Scientist: The target is a ubiquitin-like protein, or possibly one domain of it: MITAKTSSGFEIELDENIFRKDTELTEAMVFLDTDASGKCLFTAINHLLGPEGKKRLYEHLRTPEGTVALDDLAKAFGELVSCIKDGKNSASSPT

The starting antibody Fv is: VH: QVQLVQSGAEVQKPGASVKVSCKASGYDFDFYTMNWVRQATGQGLEWMGWMLHLIDKEGYAQKFQGRVTLTRNTSISTAYMELTSLRSEDTAVYYCATFYRKSFSDPTKKLYWGQGTLVTVSS VL: DIQLTQSPSSLSASVGDSVTITCRASQGDSDYFAWYQQRPGKVPEVLIYAVSNLASGVPSRFSGSGSGTDFTLTISSLQPEDVATYYCQKLDYNSRTFGQGTRLEIK

Co-folded model of the target and the binder:
């Protein structure tokens, strides 16, 4: 597990091995570029964070008007995924 | 403002290898999936593989499995395609390509292609 | 890998005609399906993605439809600049296969 933090100040523990474990997450990420519906972003968030983590992220991003902006959500997702890459890169290598 | 700039033309002999580079700018190289596609003169498009650079994950067309390797250097936003055991049938223009959208709230998308790299395989 | 078969392989039509190009996939029912236009001497450009969505800057005379294994590109009111080869592509996790192409000419 690693601690991931977004530029907006959201913080969560993530499984640094999730991309090796969860094919549905990886598949959703590969299709982010071609998906017109937005389904792949929500699927990826659900798999990365789980239902509790997603709920926490939504409340963190919720505007005073009561909405969660799609671009804020996408930005937070990209930052959280990047933390897994950075944590992986900073981990001690047995080689 | 998105640009994909590929390495120059190559001439190779049968049995050799070639490595084509694709340097990206103007978008998040890590986040968007990149595709590699080739086209022989007067022929159709042939998909070779995709790579999602952020998570170092790739997929290959069955035809090229075992001969093609996709890699990247994220620090310089550069993708690489290496094709081994070259044959005359591998003579083609090789492209990197990526879909891009300005934001998720903008549903419109644009496909960006590199300028292409001619690889000629001849004895 | 998914096989894609386009029909027809070539066609000739007059300005103002409506033309239809079909693409049959060997399997799948995903909505990750795209159409491309390649004008002579140019790189391909996307026309349609996710079956029926127009890409940025594409004229409304282009439309896409289909589901399952059968997909269609329609060009209404054909224009001289529509001379090109058209490709379908099905985009899957393990395969992003192109069809063999359809060459369109103006009479």

Where do they meet?

Colleague: At a mostly helical site, with hydrophobic residues such as V30, L32, L41 and V81 alongside acidic D33, D35 and D71. Numbering is sequential along each chain; antibody residues carry VH or VL, and the rest are the target's. All structures and binding effects here come from computation, not measurement.

Scientist: VL Y32, in CDR-L1, lies against F31 and D35. Does binding get better or worse with VL Y32->R?

Colleague: Most likely neither. Arginine keeps the F31 contact, so a ring seems unnecessary here. The parent sequence, our best so far, stays.

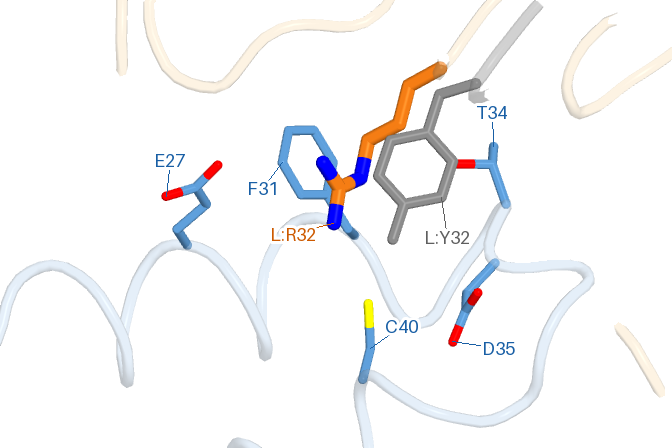
VL Y32->R near F31 and D35, with the old side chain gray, the new one orange and target residues blue. Dashes in these pictures mark polar contacts in a single prediction; a bond that most other predictions lack is treated as absent in the text.

Scientist: Framework residue VL Y49 rests on A36, and VL D92 grazes F31. Good or bad for binding: VL Y49->G/D92->Y?

Colleague: Neither, by prediction, so neither mutation is kept. Both positions lose touch with the target, but the pose shifts, and new contacts with V81, D71 and T34 may compensate.

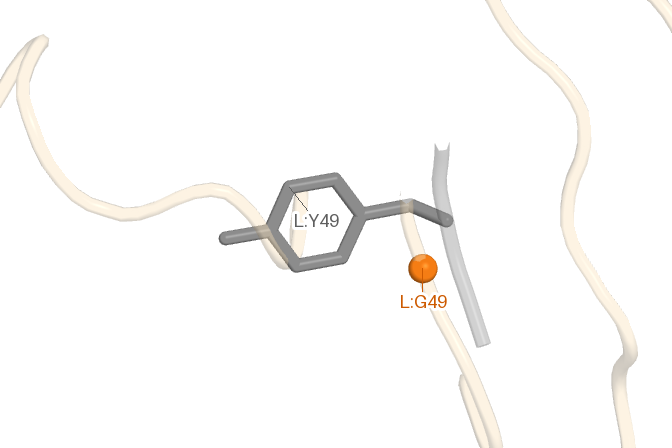
VL Y49->G, with the old binder laid onto the new pose and no target residue near enough to draw.

Scientist: VH F31 touches L32, F77 and G78; VH W50, V30; VH I55, F19; and VH F99, D33 and T34. Does VH F31->W/W50->A/I55->A/F99->K gain affinity?

Colleague: No, predicted affinity falls sharply, and the candidate is dropped. VH W31 moves to M29 and V81, VH A50 cannot reach V30, and VH T33 loses its hydrogen bond to the V30 backbone. Uncovering V30 may hurt, though no mutation is isolated.

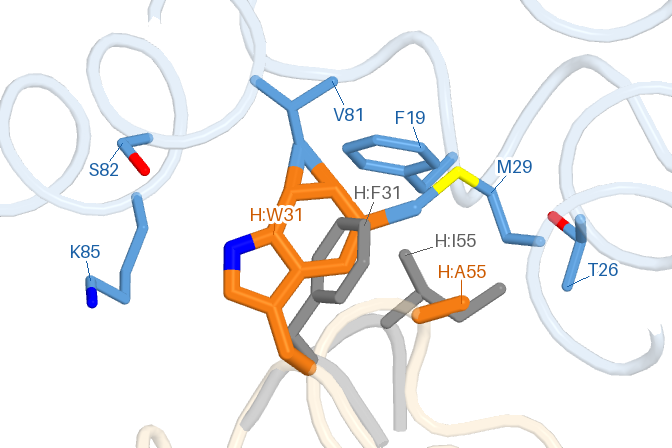
VH F31->W/I55->A near F19, M29 and V81, with the old binder laid onto the new pose.

Scientist: VH L52 sits on M29 and V30, while VL L91 brushes F31 and T34. True or false: VH L52->F with VL L91->M changes binding very little.

Colleague: False; modelled binding deteriorates, so the parent sequence stays. Phenylalanine keeps both partners and methionine meets T34, but the pose shifts and neighbours lose contacts with V30, T34 and D35. The added bulk may fit poorly.

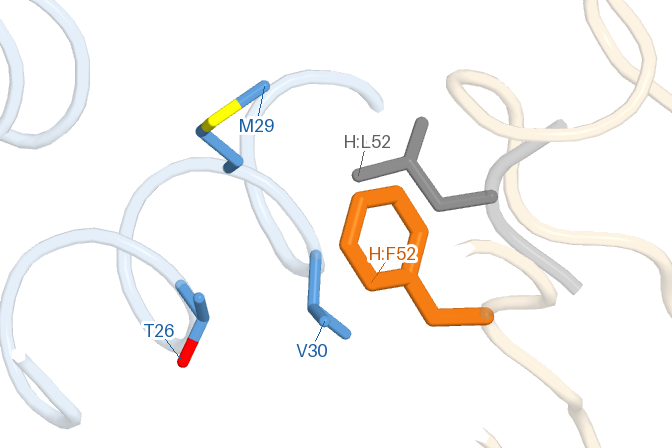
VH L52->F beside T26, M29 and V30.

Scientist: VH L54 touches V81 and S82, and VH F99 covers D33 and T34. VH F104 nestles among L32, L41, L70 and A74, and VH K109 hydrogen-bonds to the D33 and D35 backbones. What is expected of VH L54->I/F99->W/F104->Y/K109->T?

Colleague: Likely improved binding, making this the parent sequence. Isoleucine meets V81 and K85, both new rings largely keep their predecessors' partners, and threonine makes no steady contact. VH Y32 and VH T33 now engage D33, while VL R96 loses its salt bridge there. Larger aromatics may fill the site better, but the credit cannot be divided.

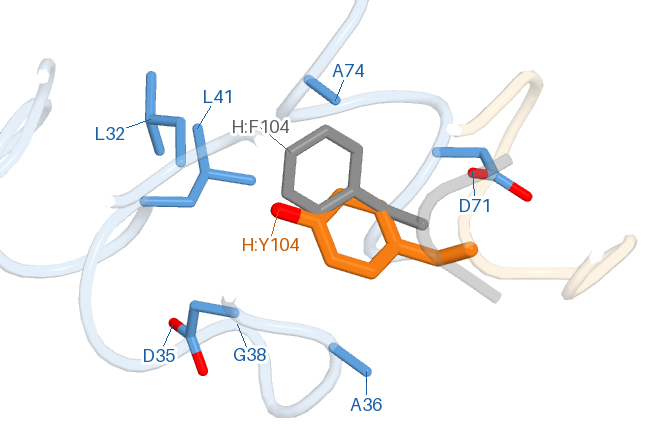
VH F104->Y among L32, L41, D71 and A74.

Scientist: VH L52 still covers M29 and V30, and VL Y49 now skims T34 and A36. If I drop VH L52->M with VL Y49->R, do I miss a better binder?

Colleague: No, drop it; predicted binding declines. Methionine keeps the same partners and arginine hardly engages, while the new VH contacts with D33 disappear, which may explain it.

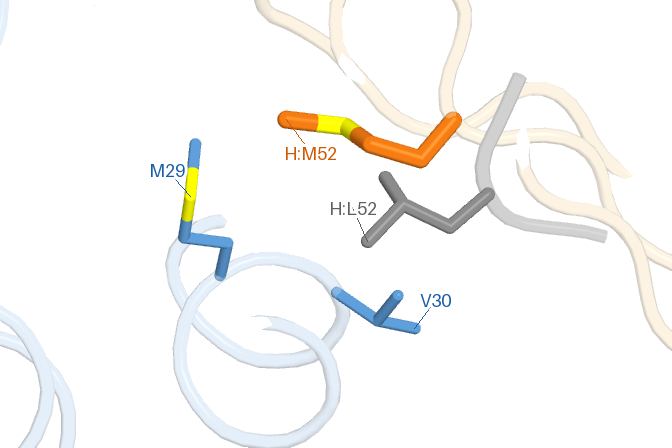
VH L52->M beside M29 and V30.

Scientist: VH F31 now touches L32, F77, G78 and V81, and VL Y32 touches F31 and D35. Better or worse with VH F31->H plus VL Y32->R?

Colleague: Better, most likely, and both carry forward. Histidine stays against G78 and V81 and adds a hydrogen bond to S82; arginine retains F31. The VL mutation alone was neutral earlier, which points to the polar ring, although the background differed.

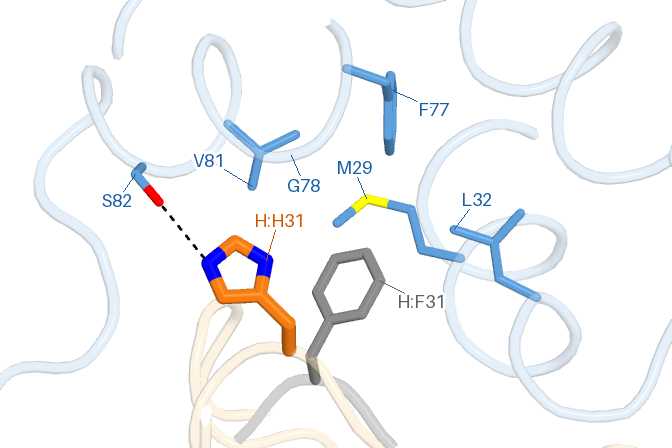
VH F31->H near G78, V81 and S82.

Scientist: VH S103, in CDR-H3, hydrogen-bonds to D71. Is VH S103->R good or bad?

Colleague: Neither in the prediction, so serine stays. Despite its opposite charge, arginine only grazes D71. New contacts from VH Y104 to L32, D35 and G38 may offset the lost bond.

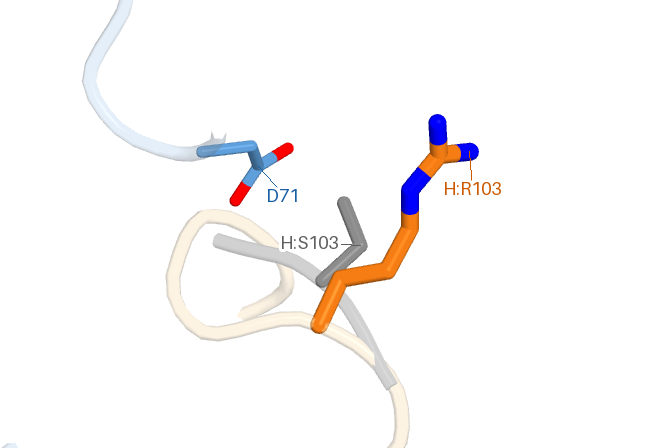
VH S103->R beside D71.

Scientist: VH I55 touches F19, T26 and M29; VH W99 covers D33 and T34; VH T109 brushes D33; and VL R32 meets F31. Does VH I55->Y/W99->Q/T109->N with VL R32->F raise affinity?

Colleague: No, computed affinity drops steeply, and nothing is kept. Tyrosine hydrogen-bonds to T26 but leaves M29, phenylalanine adds D35 and C40, and glutamine and asparagine scarcely reach the target. Losing the broad ring over D33 and T34 is one plausible cause.

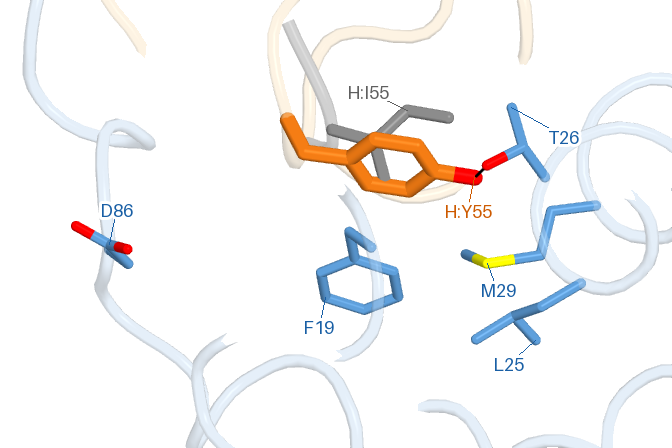
VH I55->Y near F19, T26 and M29.

Scientist: VL D92, in CDR-L3, only grazes F31. True or false: VL D92->R makes little difference.

Colleague: True, as modelled, and the parent sequence stands. Arginine is just as peripheral, which probably explains why reversing the charge matters so little.

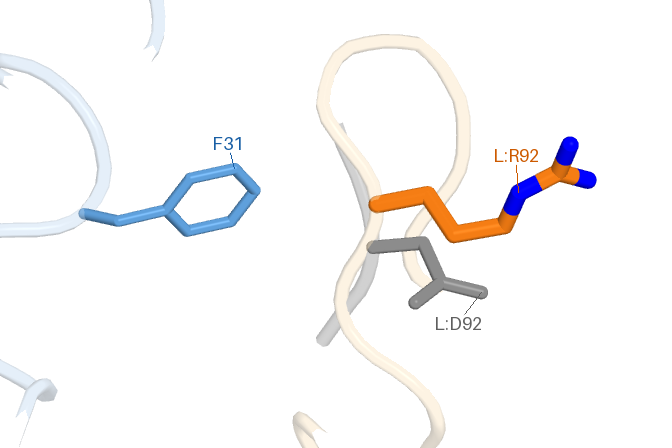
VL D92->R near F31.

Scientist: VH I54 touches V81, VH Y104 sits among L41, L70 and A74, VH S105 hydrogen-bonds to D71, and VL N53 skims A36. What is the forecast for VH I54->L/Y104->S/S105->D with VL N53->M?

Colleague: Likely much weaker binding, so it is discarded. Leucine and methionine pack against the target, but serine abandons L41 and A74, and aspartate puts negative charge beside D71. An emptied pocket and repulsion could both contribute.

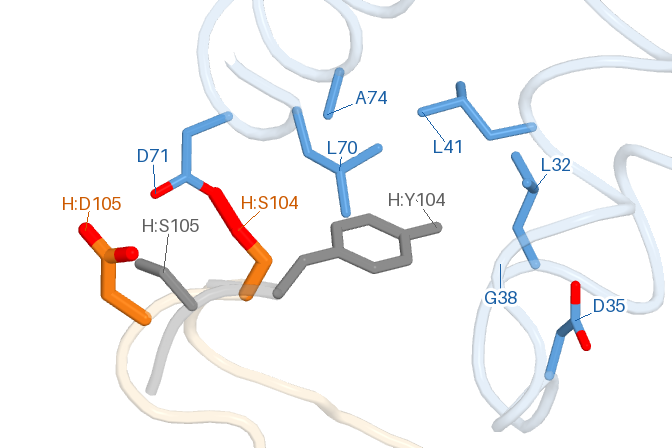
VH Y104->S/S105->D near L41, L70, D71 and A74.

Scientist: VL R32 rests on F31, and VL R96 now just brushes V30 and F31. Would skipping VL R32->P/R96->S cost me a better binder?

Colleague: No, skip it; binding is expected to weaken. Neither new residue holds a steady contact, and leaving F31 less covered is a possible reason.

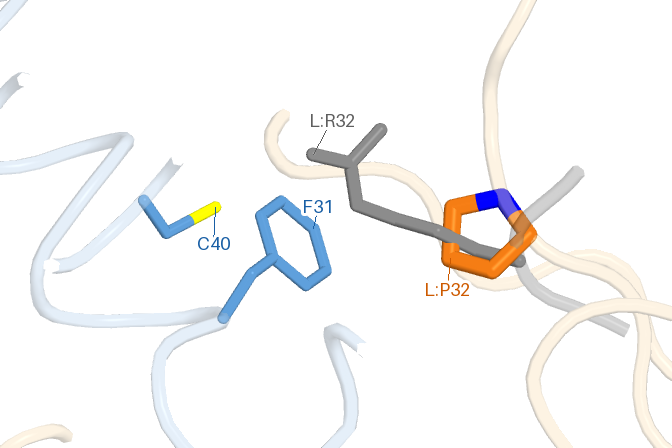
VL R32->P near F31 and C40.

Scientist: VH I55 spans F19, T26 and M29, and VH Y104 contacts L41, L70 and A74. VL R32 meets F31, and VL A50 skims T34 and A36. Better or worse with VH I55->A/Y104->L plus VL R32->S/A50->G?

Colleague: Much worse, most likely, so none carries forward. Leucine and serine keep their partners, but alanine retains only F19. VH T33 and VH R101 also lose hydrogen bonds to the target backbone. Shrinking so many side chains may loosen the fit.

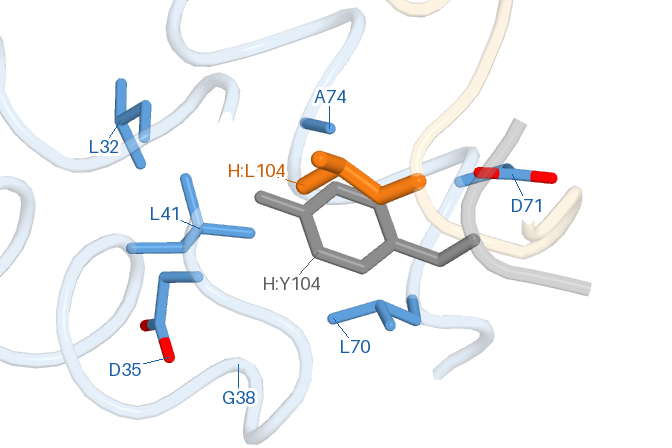
VH Y104->L among L41, L70, D71 and A74.

Scientist: VH Y32, in CDR-H1, leans on D33. Good or bad: VH Y32->H?

Colleague: Good, by prediction, and it joins the parent sequence. Histidine keeps that contact and adds a hydrogen bond to D33. VH R101 also engages D33, though VH T33 lets go of it, and VH Y104 bonds to the L32 backbone. A compact ring that donates a hydrogen bond seems to suit this aspartate.

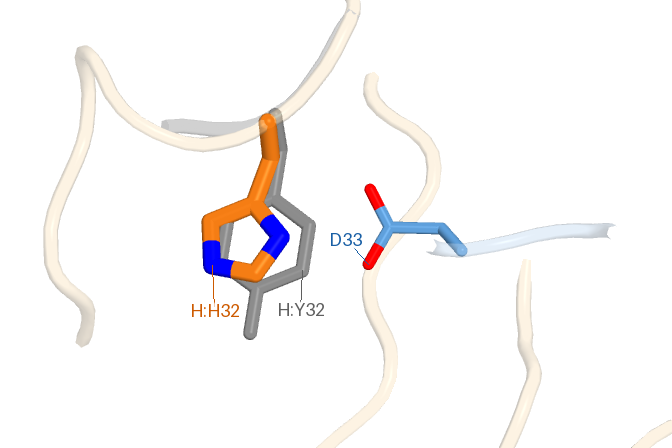
VH Y32->H beside D33.

Scientist: VH S105 hydrogen-bonds to D71. Is VH S105->Q an affinity gain?

Colleague: No, predicted affinity is about unchanged, so serine stays. Glutamine packs against L70 and D71 and still hydrogen-bonds to the latter, apparently an even trade.

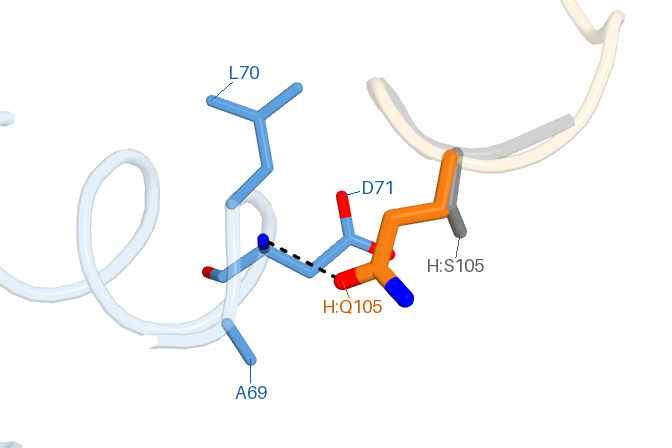
VH S105->Q near A69, L70 and D71.

Scientist: VH I54 touches V81 and K85, and VH Y104 bonds to the L32 backbone from its pocket. True or false: VH I54->Q/Y104->F barely changes binding.

Colleague: False; computed binding worsens, and the pair is dropped. Glutamine only skims V81, and phenylalanine fills the pocket without the L32 hydrogen bond. Either loss could matter, despite new contacts with G87 and K88.

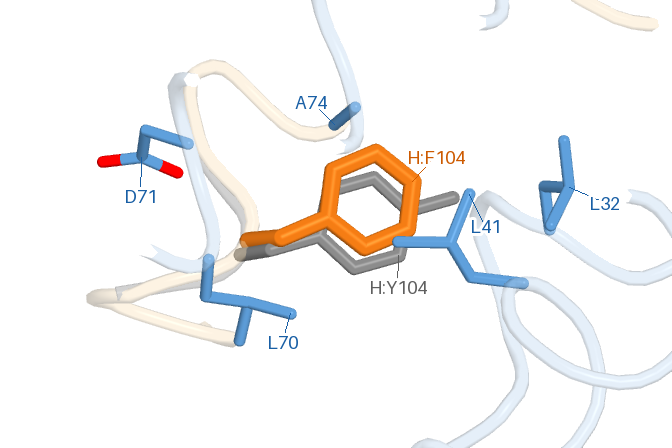
VH Y104->F among L32, L41, L70 and A74.

Scientist: Which design is best overall?

Colleague: The one carrying VH F31->H/Y32->H/L54->I/F99->W/F104->Y/K109->T and VL Y32->R. It is predicted to bind far better than the start, with a confidently modelled interface: VH: QVQLVQSGAEVQKPGASVKVSCKASGYDFDHHTMNWVRQATGQGLEWMGWMLHIIDKEGYAQKFQGRVTLTRNTSISTAYMELTSLRSEDTAVYYCATWYRKSYSDPTTKLYWGQGTLVTVSS VL: DIQLTQSPSSLSASVGDSVTITCRASQGDSDRFAWYQQRPGKVPEVLIYAVSNLASGVPSRFSGSGSGTDFTLTISSLQPEDVATYYCQKLDYNSRTFGQGTRLEIK

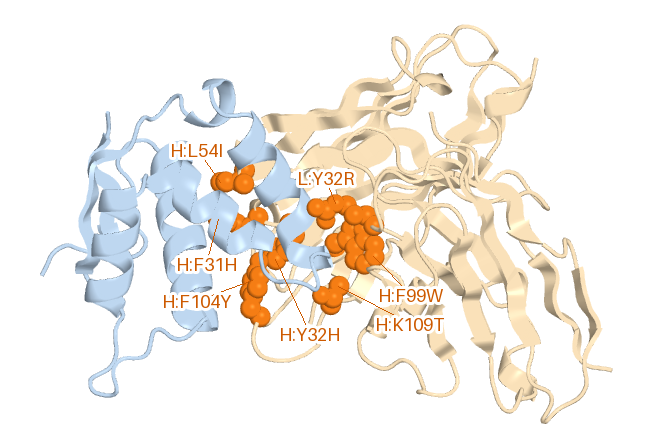
The final complex, with the target pale blue, the binder pale orange and side chains changed from the start as orange spheres.

Scientist: So what does this target want?

Colleague: The predictions favor histidines at VH 31 and 32, hydrogen-bonding to S82 and D33, with tryptophan at VH 99 over D33 and T34, and tyrosine at VH 104 among L41, L70 and A74. They retain hydrophobic cover from VH W50, L52, I54 and I55 over V30, M29, V81 and F19, and from VL Y93 over F31. VH T33 and VH R101 bond to the target backbone, while neutral polar residues at VH 103 and 105 suit D71.

They disfavor shrinking those hydrophobic side chains, replacing VH L52, putting proline at VL 32 or placing an acid beside D71, although these warnings all come from combined mutations. Simply adding arginine near the target's aspartates brings no predicted gain.